# Shaping a minibinder against a putative actinomycete glyoxalase

The target was a putative glyoxalase/bleomycin resistance protein/dioxygenase from Actinomycetes, possibly a single domain of it. Its binding site combined several strands with neighbouring loops, and an 85-residue minibinder faced it with helices 3 and 4.

Target sequence: MSTITDIRTVGITTADQDKAIAFYRDTLGFDVRLDVDGPTRWIEVAPPGGGVSLALEAGDRPTGEISETGIRFTVPDAAAERDALSSGGVSVGELLRWPGVPPMFTFDDPDGNRFVIIEQAS

Starting binder: GMNAEEAKNSPELKKIIEKANRFLTALKAAYDSGEIDAEEFRYGYRELMIQFYSDLQSFREKYQVALSIEELTTFVMEQVAKLQQ

A model of the two together, with the target as the first chain:
């Protein structure tokens, strides 16, 4: 029997932590849960009310390179979210509507980290 | 960029079709054997389509393909259906 209770944090790489904070906070509306200096700067962001956080870890991100994170976000209205992100200058993929699956699209953060947004109307 | 005929005949799209076919074959076999139930099958199908969408979106962008994501999805799923027959 496992005693693991949660996935607490998932790391993603950014070449510019200040720019990344601005994106997640100001464009996606996430909370900045931690921004602590030390031997390395430790930053965590998450959707309001969400449990799992993203750690914005400093590292190399070659310009123009896309990294599929495997991370999926949910939103109540994928088309509306896509329109909002696109209007805000975010690189978004086309919306897919397909029988038997919820609507979905991709978006990229400023470092080229790619996420999938999936509609969940609850 | 690739026009529709170039995309449909490309080795890159053939690889995506083959990957989708292998996934769907495994999912159907698990369902047919009773290893998974209908709800688990639907979940697996959703997972297939999410991964598939990501592959197609990357393909479209890399080669500036003159087909929408819906058009590419339709073509690939038609090809997979032929392979499943």
């Amino acid at each position: 029997m496992s005693t693991i209770t949660d996935i607490r944090t998932v790391g993603i790489t950014t070449a510019d932590q200040d720019k990344a904070i601005a994106f997640y906070r100001d464009t996606l509306g996430f909370d900045v849960r931690l921004d602590v200096d030390g031997p390395t700067r430790w930053i965590e962001v998450a959707p309001p009310g969400g449990g799992v956080s993203l750690a914005l870890e400093a590292g190399d991100r070659p310009t123009g390179e896309i990294s599929e994170t495997g991370i999926r976000f949910t939103v109540p209205d994928a088309a509306a979210e896509r329109d909002a992100l696109s209007s805000g200058g975010v690189s978004v993929g086309e919306l897919l509507r397909w029988p038997g699956v919820p609507p979905m699209f991709t978006f990229d953060d400023p470092d080229g980290n790619r996420f999938v947004i999936i509609e969940q109307a609850s | 960029g690739m026009n529709a005929e170039e995309a449909k005949n490309s080795p890159e799209l053939k690889k995506i079709i083959e990957k989708a076919n292998r996934f769907l074959t495994a999912l159907k076999a698990a369902y047919d054997s009773g290893e998974i139930d209908a709800e688990e099958f639907r979940y697996g199908y959703r997972e297939l389509m999410i991964q598939f969408y990501s592959d197609l979106q990357s393909f479209r962008e890399k080669y500036q393909v003159a087909l929408s994501i819906e058009e590419l999805t339709t073509f690939v799923m038609e090809q997979v259906a032929k392979l499943q027959q």

The target's strands presented Arg72, Met104 to Thr106, Arg114, Val116 and Ile118, while its loops supplied Glu68 and the stretch from Gly93 to Pro102. All structures and outcomes here came from computational prediction, not from laboratory measurement.

Each step altered the incumbent, the best design so far, and was compared with it. Substitutions were carried forward only when the modelled interface improved. Residues belong to the binder unless identified as the target's.

## Helix 3 and the hydrophobic surface

In step 1, Arg46→Val/Ile50→Tyr made the modelled interface deteriorate. Val46 kept arginine's contact with target Pro102 and added target Val101. Ile50 had rested against the target's Arg72, Met104 and Ile118, whereas tyrosine met its Arg72 and Val116. The ring may have fitted this patch less well than a compact aliphatic group, although neither substitution was tested alone.

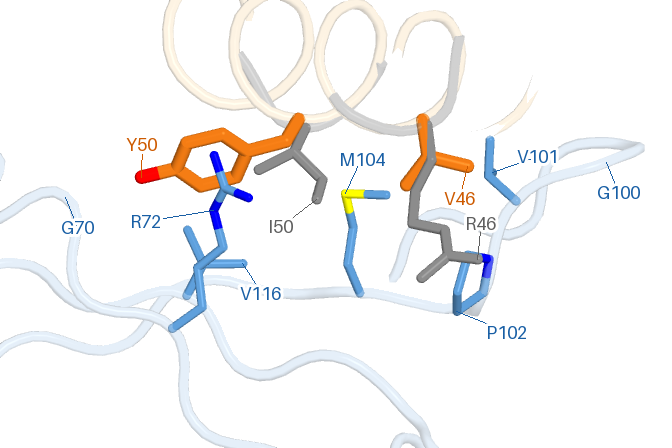
Arg46→Val/Ile50→Tyr near target Arg72, Pro102 and Met104, with old side chains in gray, new ones in orange and target residues in blue. These views use one predicted model apiece and draw its polar contacts as dashes; the text goes by what most predictions agree on, which may be fewer bonds.

Step 2 tried Tyr53→Phe alone, and the modelled interface deteriorated. The ring still lay against the target's Leu96, Met104, Phe105 and Thr106, but the hydrogen bonds to the backbone of target Glu94 and Thr106 were gone. Since phenylalanine lacks only the hydroxyl, that group probably provided a useful polar anchor for the ring.

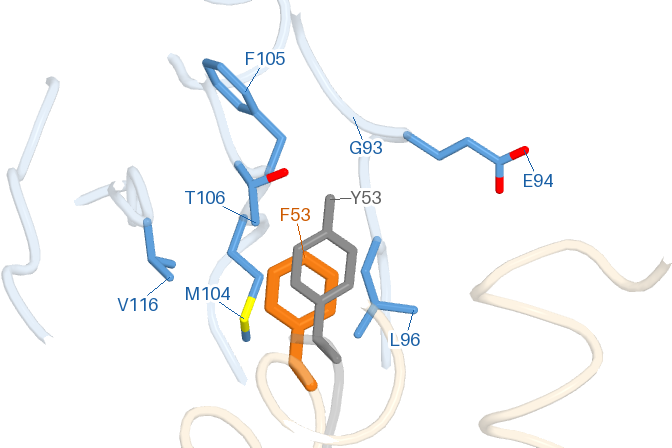
Tyr53→Phe among target Glu94, Leu96, Met104 and Thr106.

With Tyr45→Arg/Ser68→Tyr in step 3, the modelled interface deteriorated sharply. Tyr45 had hydrogen-bonded to target Trp98 and leaned on target Val101, while arginine found no stable partner. Binder position 68, in a loop, only grazed target Glu94 before and after, so losing Tyr45 was the likelier cause.

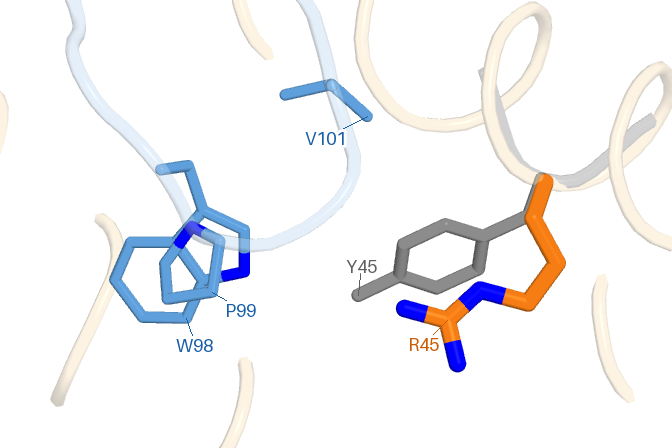
Tyr45→Arg beside target Trp98, Pro99 and Val101.

Step 4 introduced Met49→Gly/Tyr53→Glu, and the modelled interface deteriorated severely, leaving the binder without a reliable placement. Met49 had covered target Trp98 and Val101, and Tyr53 the patch around target Met104. Glycine offers no side chain and tends to destabilize helices, while glutamate is costly to bury, so either could have contributed.

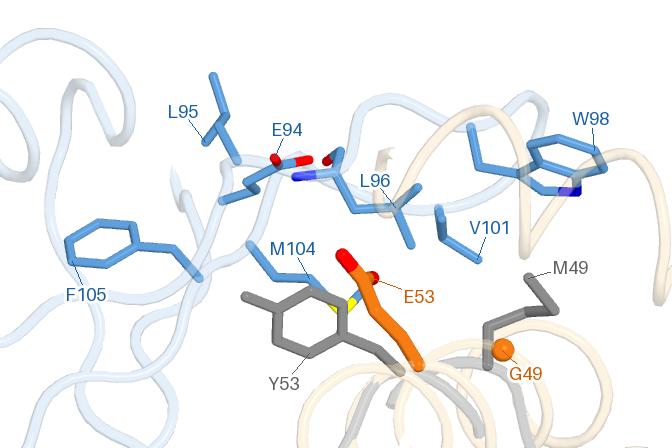
Met49→Gly/Tyr53→Glu overlaid on the incumbent's pose, near target Leu96, Trp98 and Met104.

## The polar rim and helix 4

After Ser58→Arg/Glu70→Gln in step 5, the modelled interface improved greatly, and this variant became the incumbent. Arg58 replaced serine's hydrogen bond to target Glu68 with a salt bridge. Glu70 had only skimmed target Leu96 and Trp98, whereas Gln70, whose amide can donate as well as accept, hydrogen-bonded to the backbone of target Arg97. Nearby, Gln57 gained a hydrogen bond to target Thr106 as Tyr53 lost its own. Both substitutions plausibly helped, but their shares could not be separated.

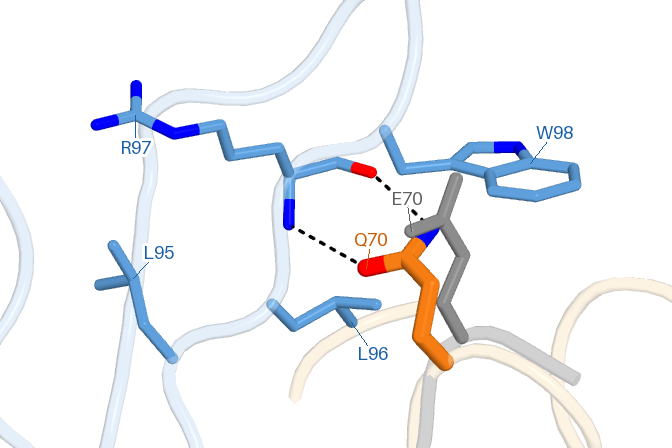
Glu70→Gln beside target Leu96, Arg97 and Trp98.

Step 6 paired Tyr53→Trp/Ile69→Arg, and the modelled interface deteriorated steeply. No trustworthy arrangement of the complex emerged. Both original residues had hydrogen-bonded to target Glu94, Ile69 through its own backbone. A bulkier ring at 53 or a long, charged chain at 69 may have disturbed the fit against this loop.

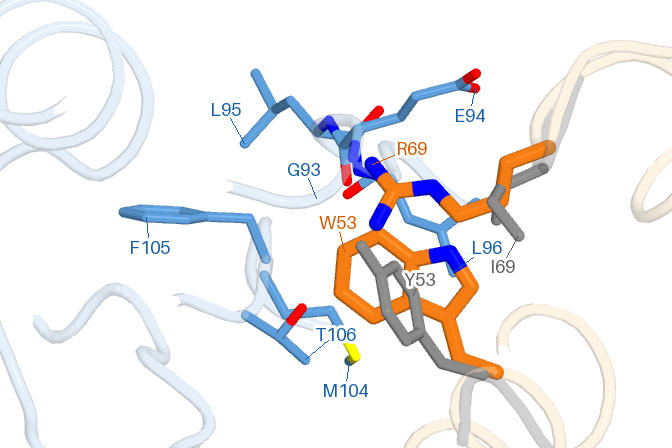
Tyr53→Trp/Ile69→Arg superimposed on the incumbent's pose, near target Glu94, Leu96 and Met104.

Glu47→Arg/Met77→Tyr followed in step 7, where the modelled interface deteriorated markedly. Glu47 had formed a salt bridge with target Arg72, and its replacement, now of like charge, made no lasting contact. Tyr77 lay against target Trp98 as methionine had, which made the charge reversal the more likely explanation.

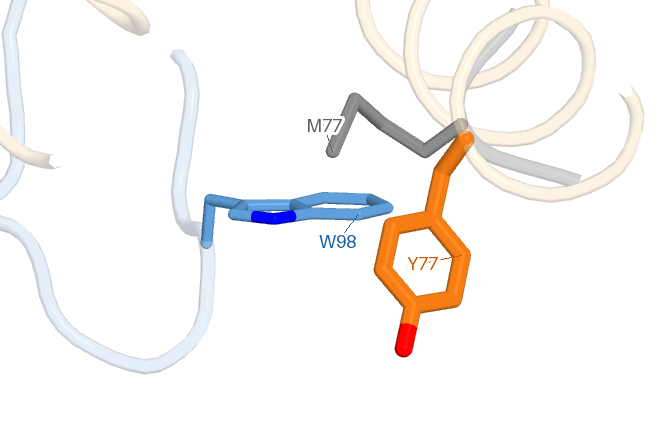
Met77→Tyr next to target Trp98.

In step 8, with Arg58→Asn/Thr73→Phe, the modelled interface deteriorated. The shorter, neutral Asn58 gave up the salt bridge to target Glu68, although Ser54 picked up a hydrogen bond there. Phe73 met target Leu96 and Trp98, as threonine had, while Met49 lost contact with that tryptophan. The larger ring apparently did not make up for these losses.

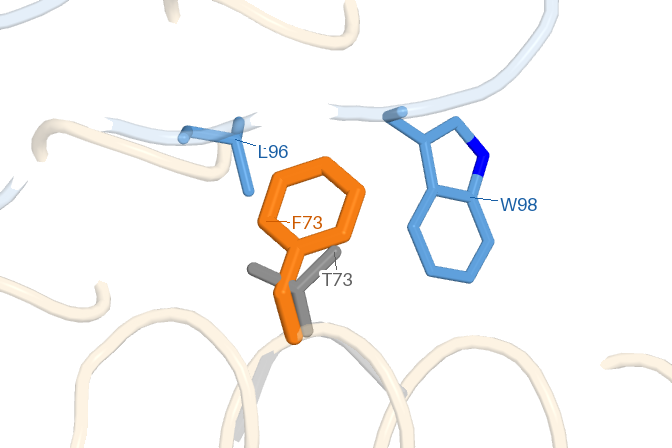
Thr73→Phe beside target Leu96 and Trp98.

Step 9 tested Arg60→Leu/Ile69→Lys, and the modelled interface deteriorated heavily. Both positions had engaged target Glu94, Arg60 by a salt bridge and Ile69 by packing and a backbone hydrogen bond. Lysine might seem a natural partner for that glutamate, but the binder's position became too uncertain to support any such pairing.

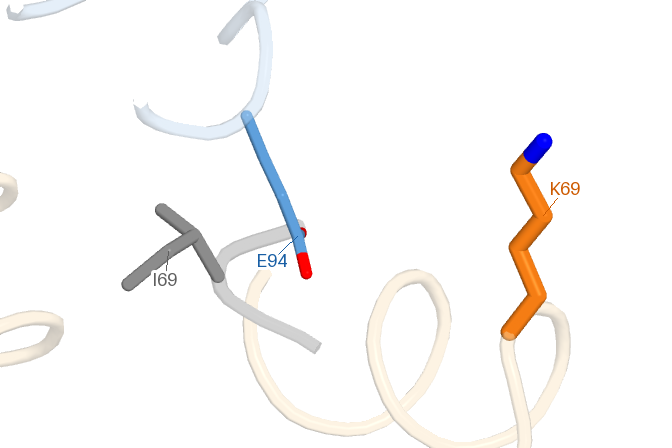
Ile69→Lys placed on the incumbent's pose, beside target Glu94.

Under Arg46→Tyr/Ile69→Arg in step 10, the modelled interface deteriorated sharply. Arg46 had rested on target Pro102 and Ile69 on target Glu94, but the variant had no dependable binding geometry. Its overlap with step 6 cast suspicion on Arg69 without clearing Tyr46.

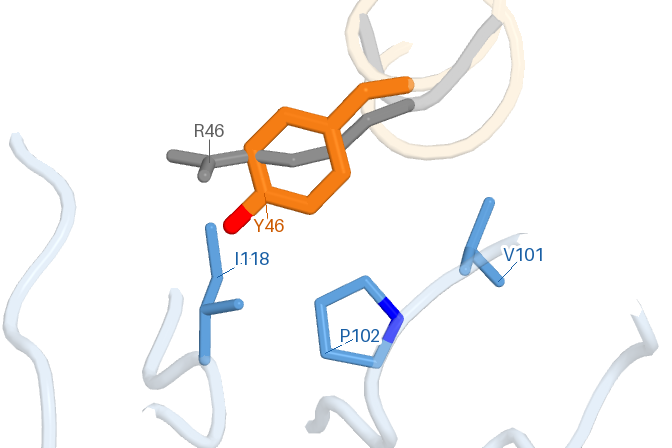
Arg46→Tyr near target Val101, Pro102 and Ile118.

Step 11 combined Arg58→Val/Ile69→Arg, and the modelled interface deteriorated drastically, again without a settled placement. Valine could not reproduce the salt bridge from Arg58 to target Glu68. Still, Arg69 had now given the same result with different companions, suggesting that it was a poor replacement for isoleucine beside target Glu94.

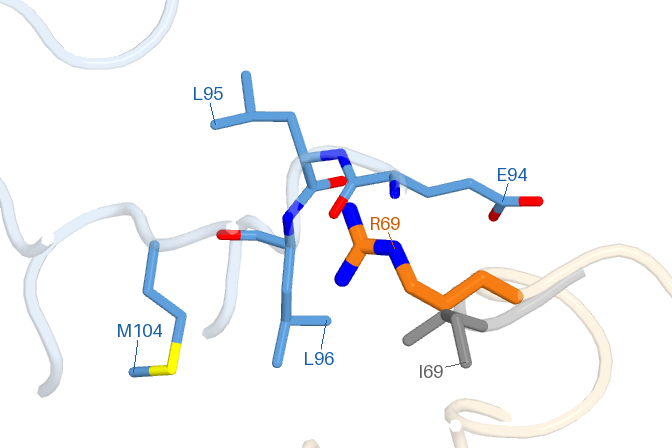
Ile69→Arg overlaid on the incumbent's pose, near target Glu94, Leu95 and Leu96.

With Arg58→Tyr/Gln70→Met in step 12, the modelled interface deteriorated greatly. Tyr58 merely brushed target Glu68 and Arg114, and Met70 exchanged the hydrogen bond to the backbone of target Arg97 for contact with target Trp98. Gln57 also lost its bond to target Thr106. The polar links gained in step 5 thus seemed more useful than the contacts that replaced them.

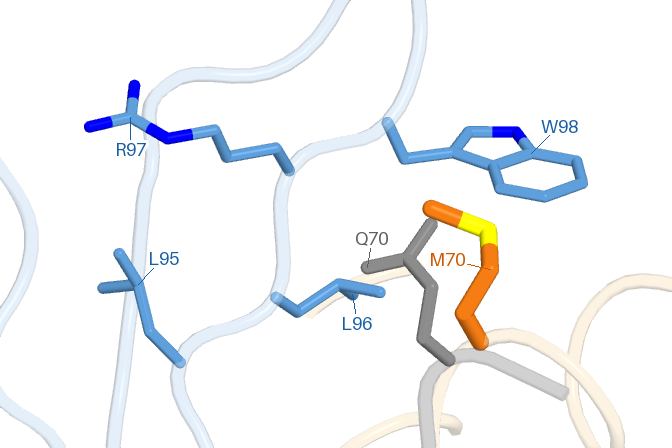
Gln70→Met alongside target Leu96, Arg97 and Trp98.

## Along helix 3, between the target's strands and loops

Step 13 made the single substitution Arg60→Met, and the modelled interface improved, giving a new incumbent. Methionine surrendered the salt bridge to target Glu94 and scarcely reached that residue. The contacts did not explain the gain, but the step showed that a salt bridge in a model need not be worth keeping.

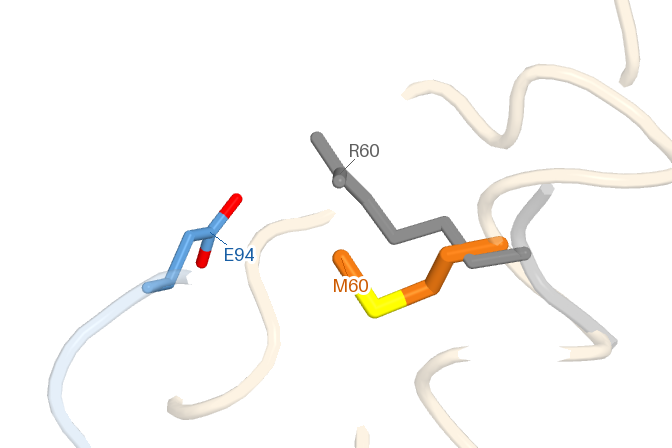
Arg60→Met beside target Glu94.

In step 14, Ser54→Leu/Met60→Lys improved the modelled interface, and both substitutions were carried forward. Ser54 had hardly met target Glu68, whereas leucine settled against target Val116, a suitable hydrophobic partner. Lys60 restored a salt bridge to target Glu94. Because step 13 had done well without that bridge, Leu54 was a plausible source of the gain, though lysine may also have suited the position better than arginine or methionine.

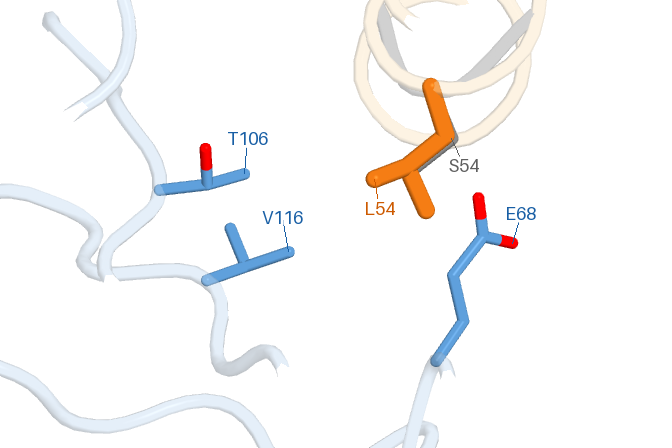
Ser54→Leu near target Glu68, Thr106 and Val116.

Step 15 brought Tyr45→Leu/Leu54→Val, and the modelled interface deteriorated steeply. Leu45 lost tyrosine's hydrogen bond and packing with target Trp98, retaining only a faint contact with target Val101. The shorter Val54 touched target Glu68 instead of target Val116. Both replacements were hydrophobic, so reach, shape and hydrogen bonding probably counted for more than hydrophobicity alone.

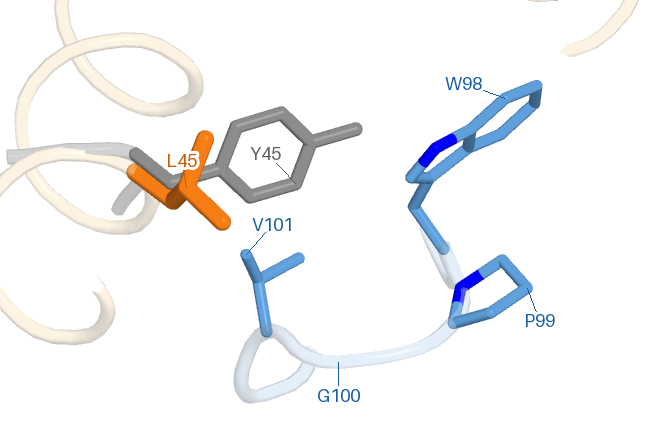
Tyr45→Leu beside target Trp98, Pro99 and Val101.

After Ile50→Met/Glu61→Leu in step 16, the modelled interface deteriorated markedly. Met50 kept isoleucine's partners, the target's Arg72, Met104, Val116 and Ile118. Leu61, however, lost the salt bridge to target Arg114 and formed nothing stable in its place. That loss offered the clearest explanation, although methionine's flexibility could also have carried a cost.

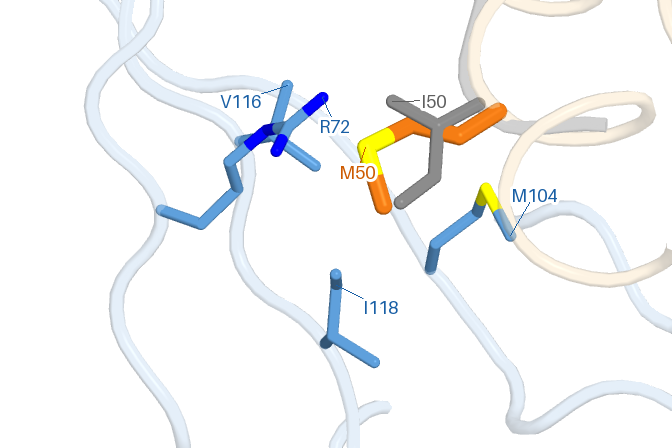
Ile50→Met among target Arg72, Met104, Val116 and Ile118.

Step 17 tried Glu61→Asp/Ile69→Lys, and the modelled interface deteriorated. Asp61 preserved the salt bridge to target Arg114, and Lys69 kept the backbone hydrogen bond and packing with target Glu94, so a positive residue at 69 did not always unsettle the complex. Apart from a hydrogen bond lost between Gln57 and target Arg114, the contacts offered little explanation.

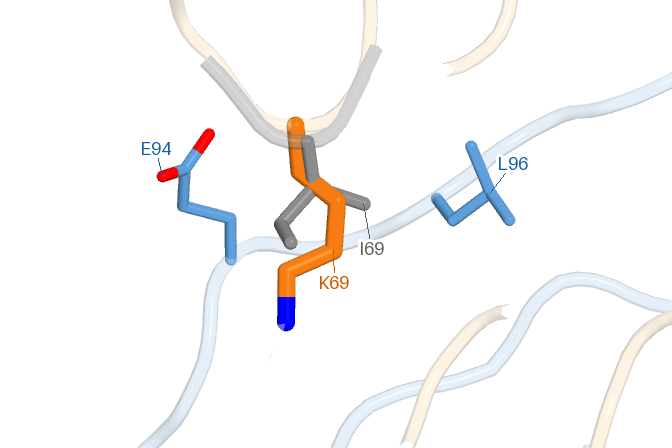
Ile69→Lys near target Glu94 and Leu96.

With Leu54→Met/Arg58→Lys in step 18, the modelled interface deteriorated. Met54 retained target Val116 and also reached the target's Glu68, Thr106 and Arg114, while Lys58 maintained the salt bridge to target Glu68. Tyr53 lost its packing against target Glu94, but no clear cause stood out. Touching more of the target did not guarantee a better prediction.

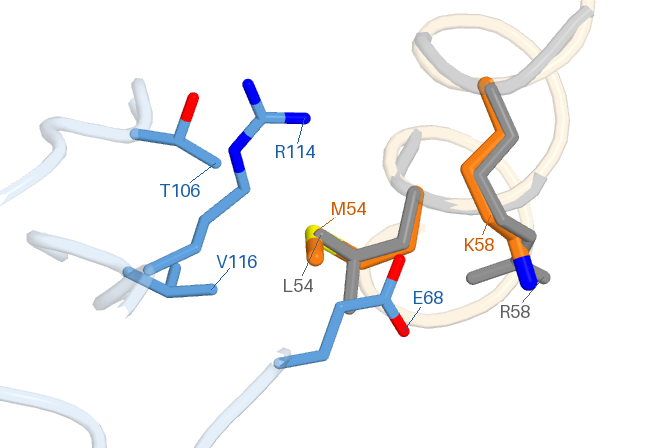
Leu54→Met/Arg58→Lys beside target Glu68, Thr106, Arg114 and Val116.

In step 19, Tyr45→Leu/Tyr53→Ser made the modelled interface deteriorate severely. Leu45 let go of target Trp98, and the small Ser53 only grazed target Leu96 and Met104, where the ring had lain broadly. Target Glu94 lost both its hydrogen bond from position 53 and its salt bridge with Lys60. Removing both rings probably stripped away much of the central packing.

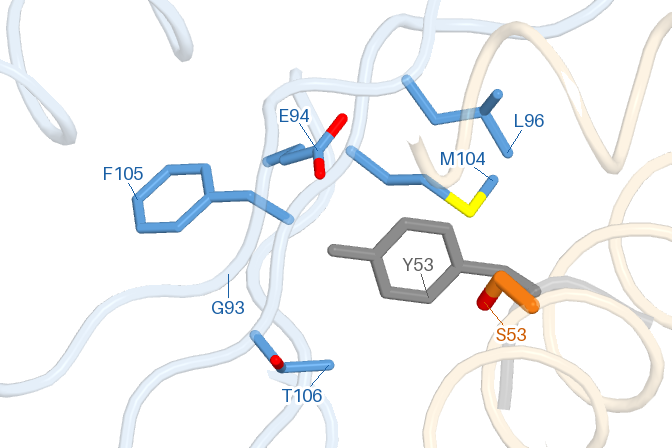
Tyr53→Ser among target Glu94, Leu96, Met104 and Phe105.

## The interface as a whole

The best design was the incumbent from step 14, carrying Ser54→Leu/Ser58→Arg/Arg60→Lys/Glu70→Gln. Its modelled interface was greatly improved over the start and was predicted with confidence.

Final binder: GMNAEEAKNSPELKKIIEKANRFLTALKAAYDSGEIDAEEFRYGYRELMIQFYLDLQRFKEKYQVALSIQELTTFVMEQVAKLQQ

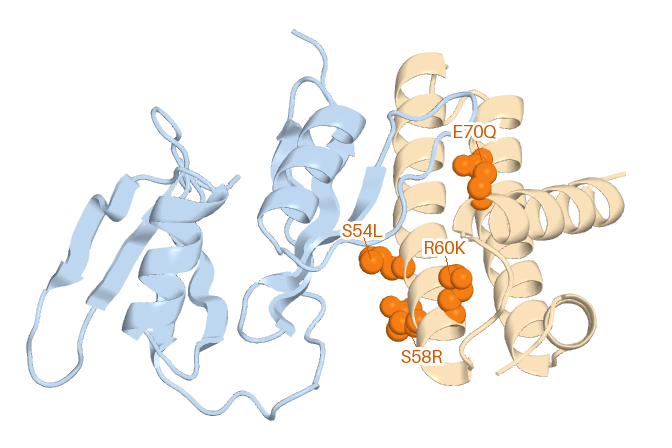
The final complex, with the target in pale blue, the binder in pale orange and side chains that differ from the start as orange spheres.

The predictions favored a hydrophobic centre with tyrosines that could also hydrogen-bond: Tyr45 at target Trp98, and Tyr53 across target Leu96 and Met104, bonded to the backbone of target Glu94. Aliphatic Ile50 and Leu54 covered the strands around target Val116, while Met49, Thr73 and Met77 flanked target Trp98. Isoleucine remained the preferred residue at 69.

Around that centre, the predictions favored complementary polar groups: Glu47 opposite target Arg72, Glu61 opposite target Arg114, Arg58 opposite target Glu68, and Gln70 at the backbone of target Arg97. Position 60 ended as lysine, but did not appear to require a charge.

The changes to avoid were replacing either tyrosine, putting arginine or lysine at 69, and removing the matching charges at 47, 58 or 61. Even variants that preserved charge at 58 or 61 fared worse. Only Tyr53→Phe and Arg60→Met were tested alone, so the other preferences remained inferences from paired substitutions.